Researcher: The site on this CRM domain-containing protein from Bacillales poses a mixed chemical problem. Nonpolar side chains lie beside a helix bearing amides and charges, so a binder has to cover oily surface without leaving buried polar groups unpartnered.

The target sequence is: MLTGPQKRFLRKEAHGLQPIFQVGKGGVNPNMVSQISDALLARELLKVSVLQNCEVPKEEVAEMLSERTGSELVQLIGRTIILYKESHKNKQIELP

The starting minibinder, 63 residues long, is: DFFQSLDDFIQFLQNLAENIKRAGDKELFKIVGERQFERFAENNPPDYDRARQALEDFLREIQ

Predicted complex (target, then binder):
């Protein structure tokens, strides 16, 4: 569970990142969850965008991704979802 | 619903190559490609050789 200061720190760390996955018309599927999970294991913090043609509300997409990947939802801003998951294998981020 | 066929896996690698052009971070997408190959090959033993060749072609393309 992230604290307020930790979320603020992660939002700052995420500032320069580009979304690396896009959720489109098909919504969230097991392949996407698996791919995002692999990326979180490698980088701990990443962005996912929700395309305009996605029929699932962006808030639901964010919740589904956080839940299914076991990650923390750091922020949903516009149509961009920021996820964080500590990786003991590839720890890269020191939280305050 | 993981990859249903070899063609789906190949399409995934093509999309991954496009993501590298757009977002960068070659190393991240190499890792994702390799882990997804392992998962696909384990679930689809008859396709192992062709999936491995597709992965190797992808890795060569993004170098």
């Amino acid at each position: 569970m992230l604290t307020g200061p930790q979320k603020r720190f992660l939002r700052k760390e995420a500032h320069g990142l580009q979304p690396i996955f896009q959720v489109g018309k098909g919504g969230v599927n097991p392949n996407m969850v698996s791919q995002i999970s692999d990326a979180l294991l490698a980088r701990e913090l990443l962005k996912v965008s929700v395309l305009q043609n996605c029929e699932v509300p962006k808030e639901e997409v964010a919740e589904m991704l956080s839940e299914r990947t076991g990650s923390e939802l750091v922020q949903l801003i516009g149509r961009t979802i920021i996820l964080y998951k500590e990786s003991h294998k590839n720890k890269q981020i020191e939280l305050p | 619903d993981f990859f249903q066929s070899l063609d789906d896996f190949i399409q995934f690698l093509q999309n991954l190559a496009e993501n590298i052009k757009r977002a960068g971070d070659k190393e991240l997408f190499k890792i994702v490609g390799e882990r997804q190959f392992e998962r696909f090959a384990e679930n689809n033993p008859p396709d192992y050789d062709r999936a491995r060749q597709a992965l190797e072609d992808f890795l060569r393309e993004i170098q």

Modeller: All structures and binding effects here are computed predictions, not measurements. Each mutant is built on and compared with the best design so far, which we call the template.

Researcher: Does changing the binder's Phe3 to Tyr improve binding?

Modeller: Yes, predicted binding improves greatly, and this mutant becomes the template. In the binder's opening loop, either residue rests against target Asn31 and makes a backbone hydrogen bond to it. Tyrosine's hydroxyl adds a hydrogen bond to target Gln35. That probably explains the gain, which comes even though binder Arg39 loses its salt bridge to target Asp38.

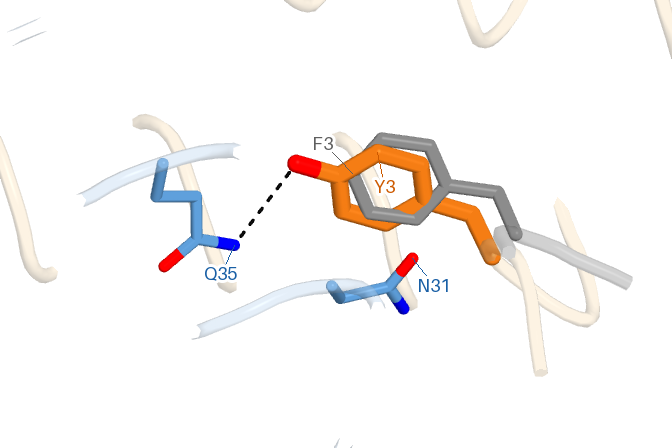
Phe3 to Tyr beside target Asn31 and Gln35, with the old side chain gray, the new one orange and target residues blue. Only one of the repeated predictions is pictured each time, with dashes for its possible hydrogen bonds; the text counts only contacts that most of the models share.

Researcher: Is Asn19 to Tyr, in the binder's first helix, an upgrade?

Modeller: No, it is a large predicted downgrade, so Asn19 stays. Asparagine lies against target Ile20 and hydrogen-bonds to its backbone and to target Gln22. Tyrosine touches target Gln18 and Ile20 but makes neither bond, and its bulky ring apparently offers too little in exchange.

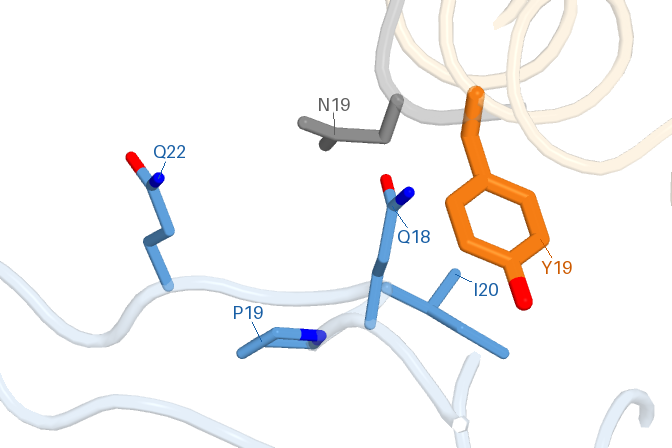
Asn19 to Tyr, with target Gln18, Pro19, Ile20 and Gln22.

Researcher: Does Glu27 to Trp, in the binder's second helix, weaken the interaction?

Modeller: Yes, the modelled interaction is much weaker, and the change is dropped. Glutamate only grazes target Arg43, whereas tryptophan lies against target Ala42, Arg43 and Asn90. The added contact doesn't explain the loss, though removing a negative charge near that arginine may contribute.

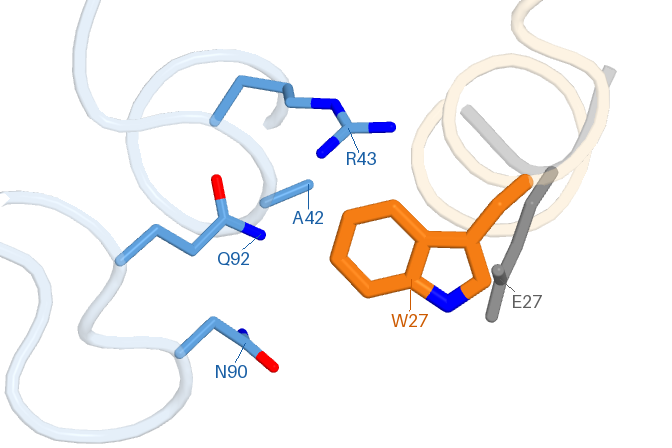
Glu27 to Trp, with target Ala42, Arg43 and Asn90.

Researcher: True or false: Leu16 to Phe alters the template's binding very little.

Modeller: False; predicted binding improves greatly, and Phe16 joins the template. From the first helix, leucine scarcely reaches target Phe21, while phenylalanine settles against it. The longer, flat side chain probably closes a gap and buries nonpolar surface on both rings.

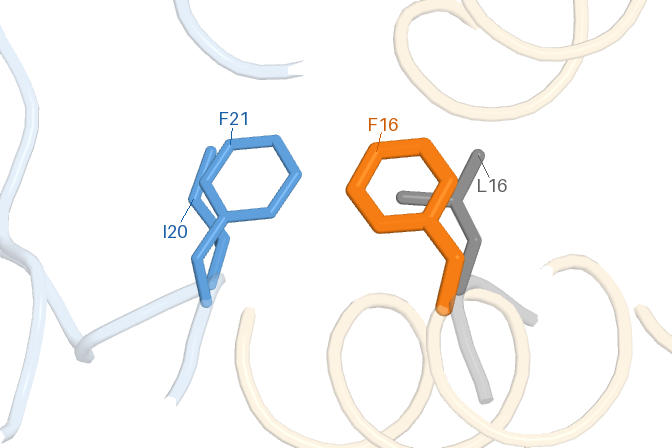
Leu16 to Phe, with target Ile20 and Phe21.

Researcher: If the binder carried Asp1 to Phe, Gln4 to Lys and Asn19 to Leu, would binding get stronger?

Modeller: Yes, it is expected to get stronger, and all three are kept. Phe1 meets target Pro30, where aspartate had no lasting contact, and loop position 4 stays unengaged. Leu19 trades asparagine's hydrogen bonds for packing against target Ile20, Phe21 and Gln22, and the binder's own Ile20 now meets target Ile20. Broader nonpolar coverage is a plausible cause, but no single change can take the credit.

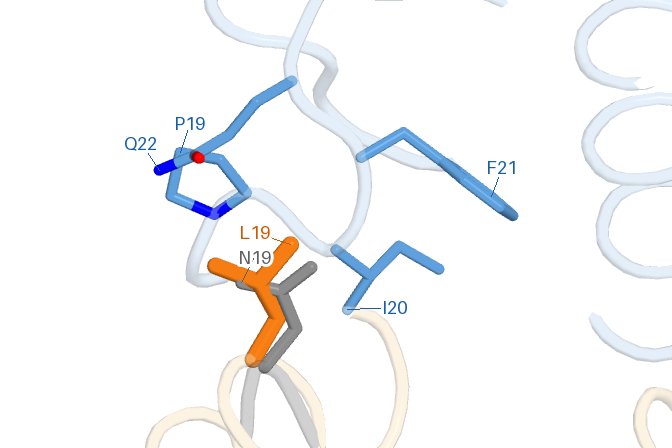
Asn19 to Leu, with target Ile20, Phe21 and Gln22.

Researcher: Is the mutant with Phe12 to Val, Leu19 to Val and Arg22 to Tyr worse at binding than the template?

Modeller: Yes, it is predicted to be far worse, so these first-helix changes are discarded. Phe12 rests on target Gln35, whereas valine only brushes that residue and Asn31. Val19 keeps target Ile20 but loses Phe21 and Gln22, and Tyr22 gives up arginine's faint contact with target Gln18 and Gln22. Binder Tyr3 also loses its bond to Gln35. The valines may simply be too short.

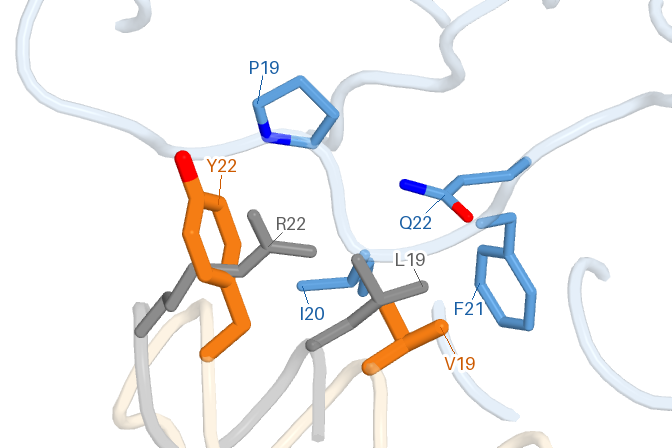
Leu19 to Val and Arg22 to Tyr, with target Ile20, Phe21 and Gln22.

Researcher: Does combining Phe1 to Gln, Phe2 to Gly, Asp8 to Glu and Glu18 to Ala improve binding?

Modeller: Yes, computed binding improves, making this the template. Phe2 and Asp8 only skim target Asn31, but Gly2 makes a backbone hydrogen bond to it and Glu8 bonds to it from the first helix. Gln1 retains little contact with target Pro30, position 18 stays off the interface, and binder Arg39 now leans on target Ser34 instead of hydrogen-bonding to it. Glycine's flexibility and glutamate's reach may help satisfy Asn31, though their effects can't be separated.

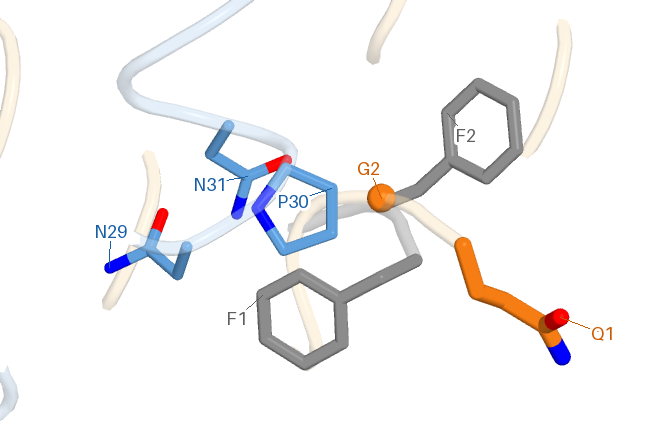
Phe1 to Gln and Phe2 to Gly, with target Asn29, Pro30 and Asn31.

Researcher: Is Tyr3 to Ile with Phe16 to Tyr, Leu19 to Phe and Glu27 to Lys an upgrade?

Modeller: No, it is a steep predicted downgrade, and the template stands. The mutant has no reliable placement on the target, so its contacts are unknown. The changes remove the hydroxyl that bonds to target Gln35, alter the side chains covering target Phe21 and put a positive charge near target Arg43. Any of these could matter.

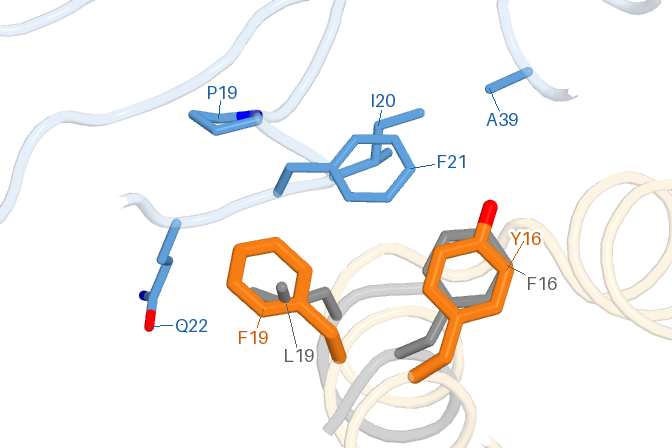
Leu19 to Phe and Phe16 to Tyr, with target Ile20, Phe21, Gln22 and Ala39.

Researcher: Do Gln1 to Val, Tyr3 to Asn, Leu28 to Tyr and Gln36 to Leu together weaken the interaction?

Modeller: Yes, severely in the prediction, and none is kept. Again the bound arrangement is uncertain. In the template, Gln1 hardly reaches target Pro30, but Tyr3 engages target Asn31 and Gln35, Leu28 covers target Ala39 and Arg43, and Gln36 hydrogen-bonds to target Ser34 and Asp38. Leucine's side chain cannot make glutamine's bonds, which is one possible cause among several.

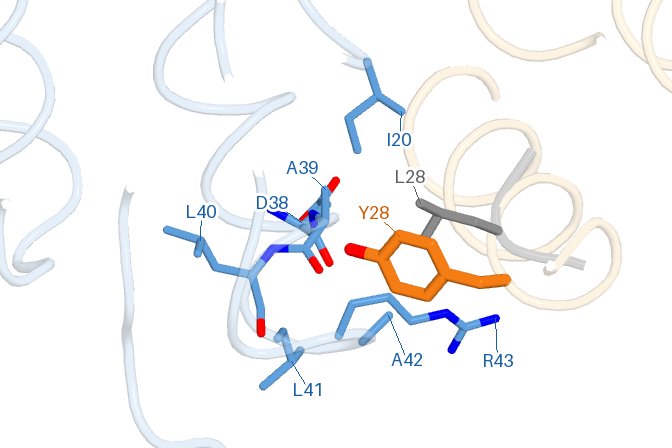
Leu28 to Tyr, with the mutant laid onto the template's pose near target Ala39, Ala42 and Arg43.

Researcher: True or false: Leu19 to Asn, Ile20 to Thr, Arg35 to Lys and Glu38 to Ala, all in the binder, make little difference together.

Modeller: True, predicted binding is about the same, so the template is unchanged. Asn19 regains its hydrogen bonds to target Gln22 and the backbone of target Ile20. Thr20 loses contact with that isoleucine, while binder Phe16 gains it. Lys35 still touches target Asp38 but lacks the salt bridge, and binder position 38 stays unengaged. The restored bonds may offset the losses.

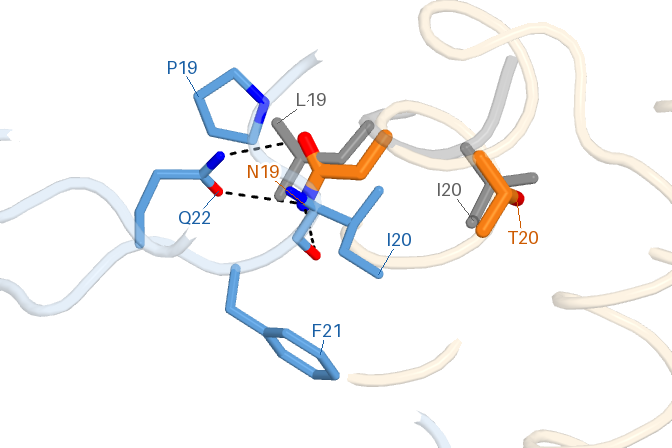
Binder Leu19 to Asn and Ile20 to Thr, with target Ile20, Phe21 and Gln22.

Researcher: If the binder carried Phe16 to Ile, would binding get stronger?

Modeller: No, it is expected to weaken instead, so Phe16 stays. Isoleucine still contacts target Phe21, but like leucine it probably matches that ring less well than phenylalanine does. Farther away, binder Tyr3 loses its backbone hydrogen bond to target Asn31.

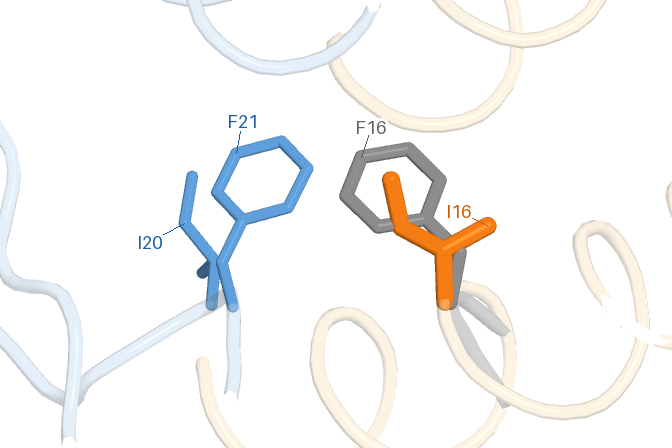
Phe16 to Ile, with target Ile20 and Phe21.

Researcher: Is the mutant with Leu28 to Tyr alone worse at binding than the template?

Modeller: Yes, it is far worse as modelled, and Leu28 is retained. From the second helix, leucine fits against target Ala39 and Arg43, while tyrosine keeps only Arg43. Binder Phe29 picks up target Ile20, Ala39 and Arg43, but binder Ile31 leaves target Ala42 and Tyr3 loses its backbone bond to target Asn31. This suggests that the larger side chain forces the binder to sit differently.

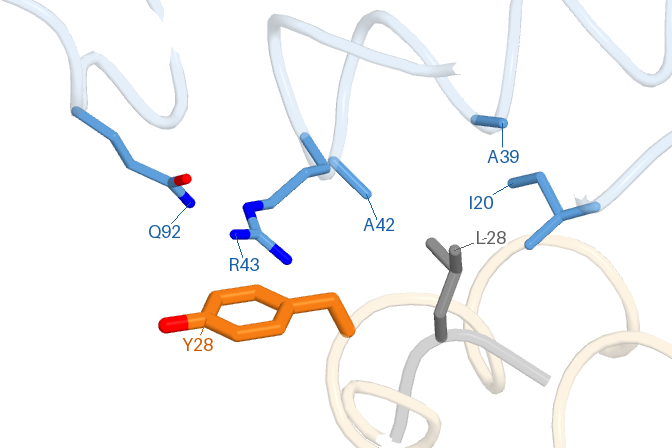
Leu28 to Tyr, with target Ile20, Ala39, Ala42 and Arg43.

Researcher: Do Phe12 to Asp, Leu19 to Val and Asp25 to Lys improve binding?

Modeller: No, they make predicted binding much worse and are set aside. No trustworthy complex emerges, so only the old contacts offer clues. Aspartate replaces the ring on target Gln35, and valine shortens the side chain spanning target Ile20 to Gln22. In the binder's loop, Asp25 forms a salt bridge with target Arg43, which lysine would tend to repel.

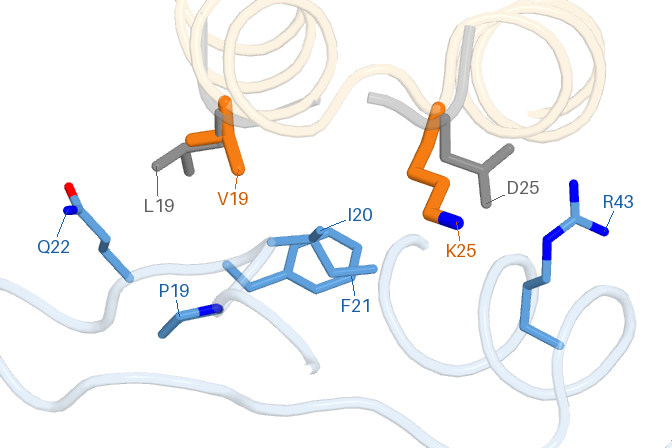
Leu19 to Val and Asp25 to Lys, with the mutant laid onto the template's pose near target Ile20, Phe21, Gln22 and Arg43.

Researcher: Is Ile31 to Phe, in the binder's second helix, an upgrade?

Modeller: No, the prediction is more of a sidegrade, and Ile31 stays. Isoleucine contacts target Ala42, and phenylalanine extends that to target Leu41 and Lys89. There seems to be room for a ring, but touching more residues brings no clear benefit.

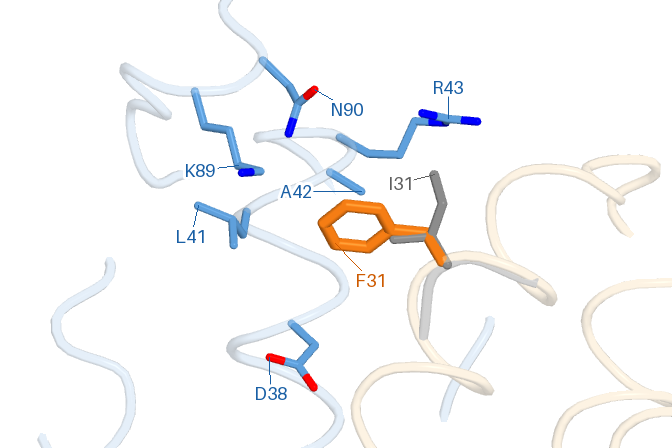
Ile31 to Phe, with target Leu41, Ala42 and Lys89.

Researcher: Does Arg35 to Ala, on the same helix, weaken the interaction?

Modeller: No, the computed interaction is essentially unaffected, and the template keeps Arg35. Arginine lies against target Asp38 and forms a salt bridge with it, but also sits near the positive target Lys89. Alanine hardly reaches Asp38. Losing an attraction and a repulsion together may roughly cancel.

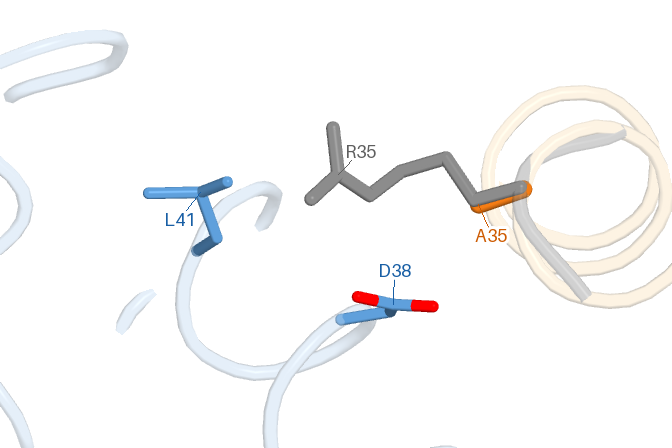
Arg35 to Ala, with target Asp38 and Leu41.

Researcher: True or false: Tyr3 to Phe, Phe12 to Lys and Glu27 to Asp leave binding much as it is.

Modeller: False; predicted binding deteriorates sharply, and none carries forward. Phe3 still touches target Asn31 but loses the hydrogen bonds to it and Gln35. Lys12 only skims target Asn29, Asn31 and Gln35, while Asp27, like glutamate, grazes target Arg43. Binder Gly2 and Arg39 also lose their bonds to Asn31. Arg39 trades packing on target Ser34 for a hydrogen bond there and a salt bridge to target Asp38, and binder Arg35 reaches target Leu41. These gains apparently cannot replace the network around Asn31 and Gln35.

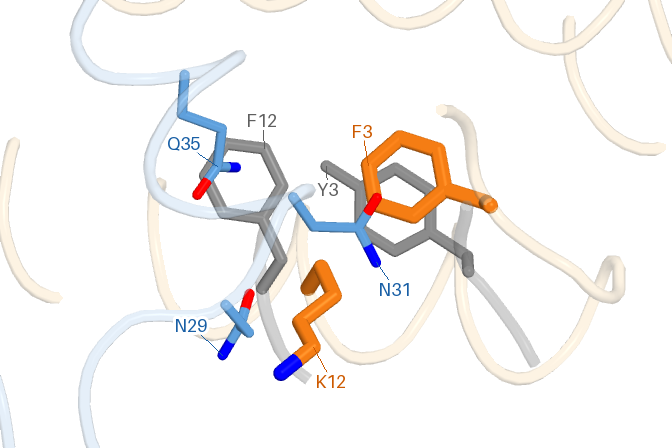
Tyr3 to Phe and Phe12 to Lys, with target Asn29, Asn31 and Gln35.

Researcher: If the binder carried Phe58 to Tyr, would binding get stronger?

Modeller: No, it is expected to stay about the same, and Phe58 remains. Neither ring has lasting target contact from this third-helix position, so the added hydroxyl has no partner across the interface.

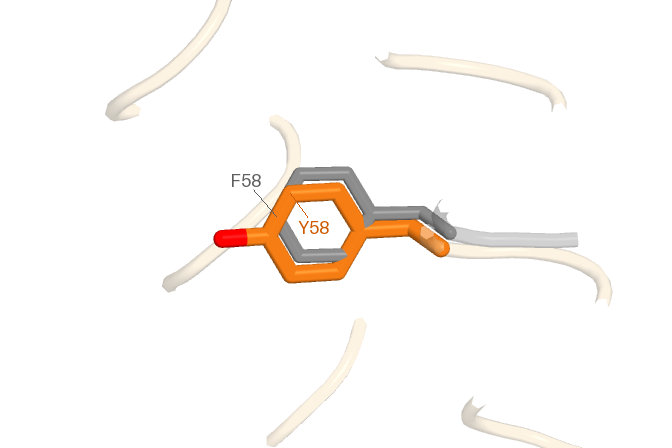
Phe58 to Tyr, with no target residue close enough to be drawn.

Researcher: Is the Asp49 to Ala mutant worse at binding than the template?

Modeller: No, it is predicted to be equivalent, and Asp49 stays. This position is also in the third helix, and neither side chain engages the target, which probably explains why removing the charge matters so little.

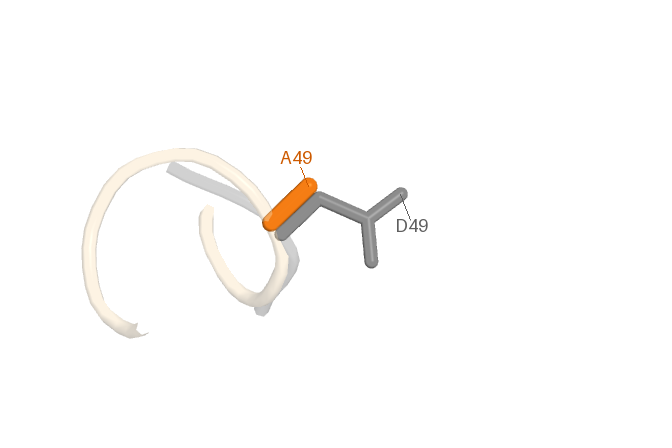
Asp49 to Ala, with no target residue near enough to appear.

Researcher: Which design comes out best overall?

Modeller: The current template, whose predicted binding is far better than the starting design's and whose interface is modelled with confidence. It carries Asp1 to Gln, Phe2 to Gly, Phe3 to Tyr, Gln4 to Lys, Asp8 to Glu, Leu16 to Phe, Glu18 to Ala and Asn19 to Leu.

Its sequence is: QGYKSLDEFIQFLQNFAALIKRAGDKELFKIVGERQFERFAENNPPDYDRARQALEDFLREIQ

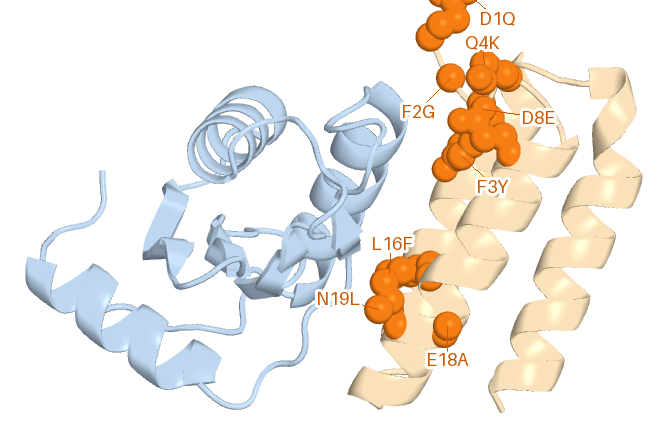
The whole final complex, with the target pale blue, the binder pale orange and side chains that differ from the start as orange spheres.

Researcher: What does this target want from a binder?

Modeller: The predictions most clearly favor Tyr3, which lies on target Asn31 and hydrogen-bonds to target Gln35, and Phe16, whose ring meets target Phe21. They also favor leucine over the bulkier tyrosine at position 28, against target Ala39 and Arg43. A single change supports each of these.

With less certainty, since the evidence comes from combined changes, they favor Gly2 and Glu8 as hydrogen-bond partners for target Asn31, Phe12 over target Gln35, an acidic Asp25 beside target Arg43, and a polar Gln36 at target Ser34 and Asp38. Binder position 19 appears to accept either leucine's packing or asparagine's hydrogen bonds.

The predictions argue against tyrosine at binder positions 19 and 28, tryptophan at 27, and leucine or isoleucine at 16, and every mutant lacking the ring at 12 fares badly. Positions 31, 35, 49 and 58 tolerate the changes tried. Overall, they favor well-fitted nonpolar side chains and partners for the target's amides over bulk that merely touches more surface.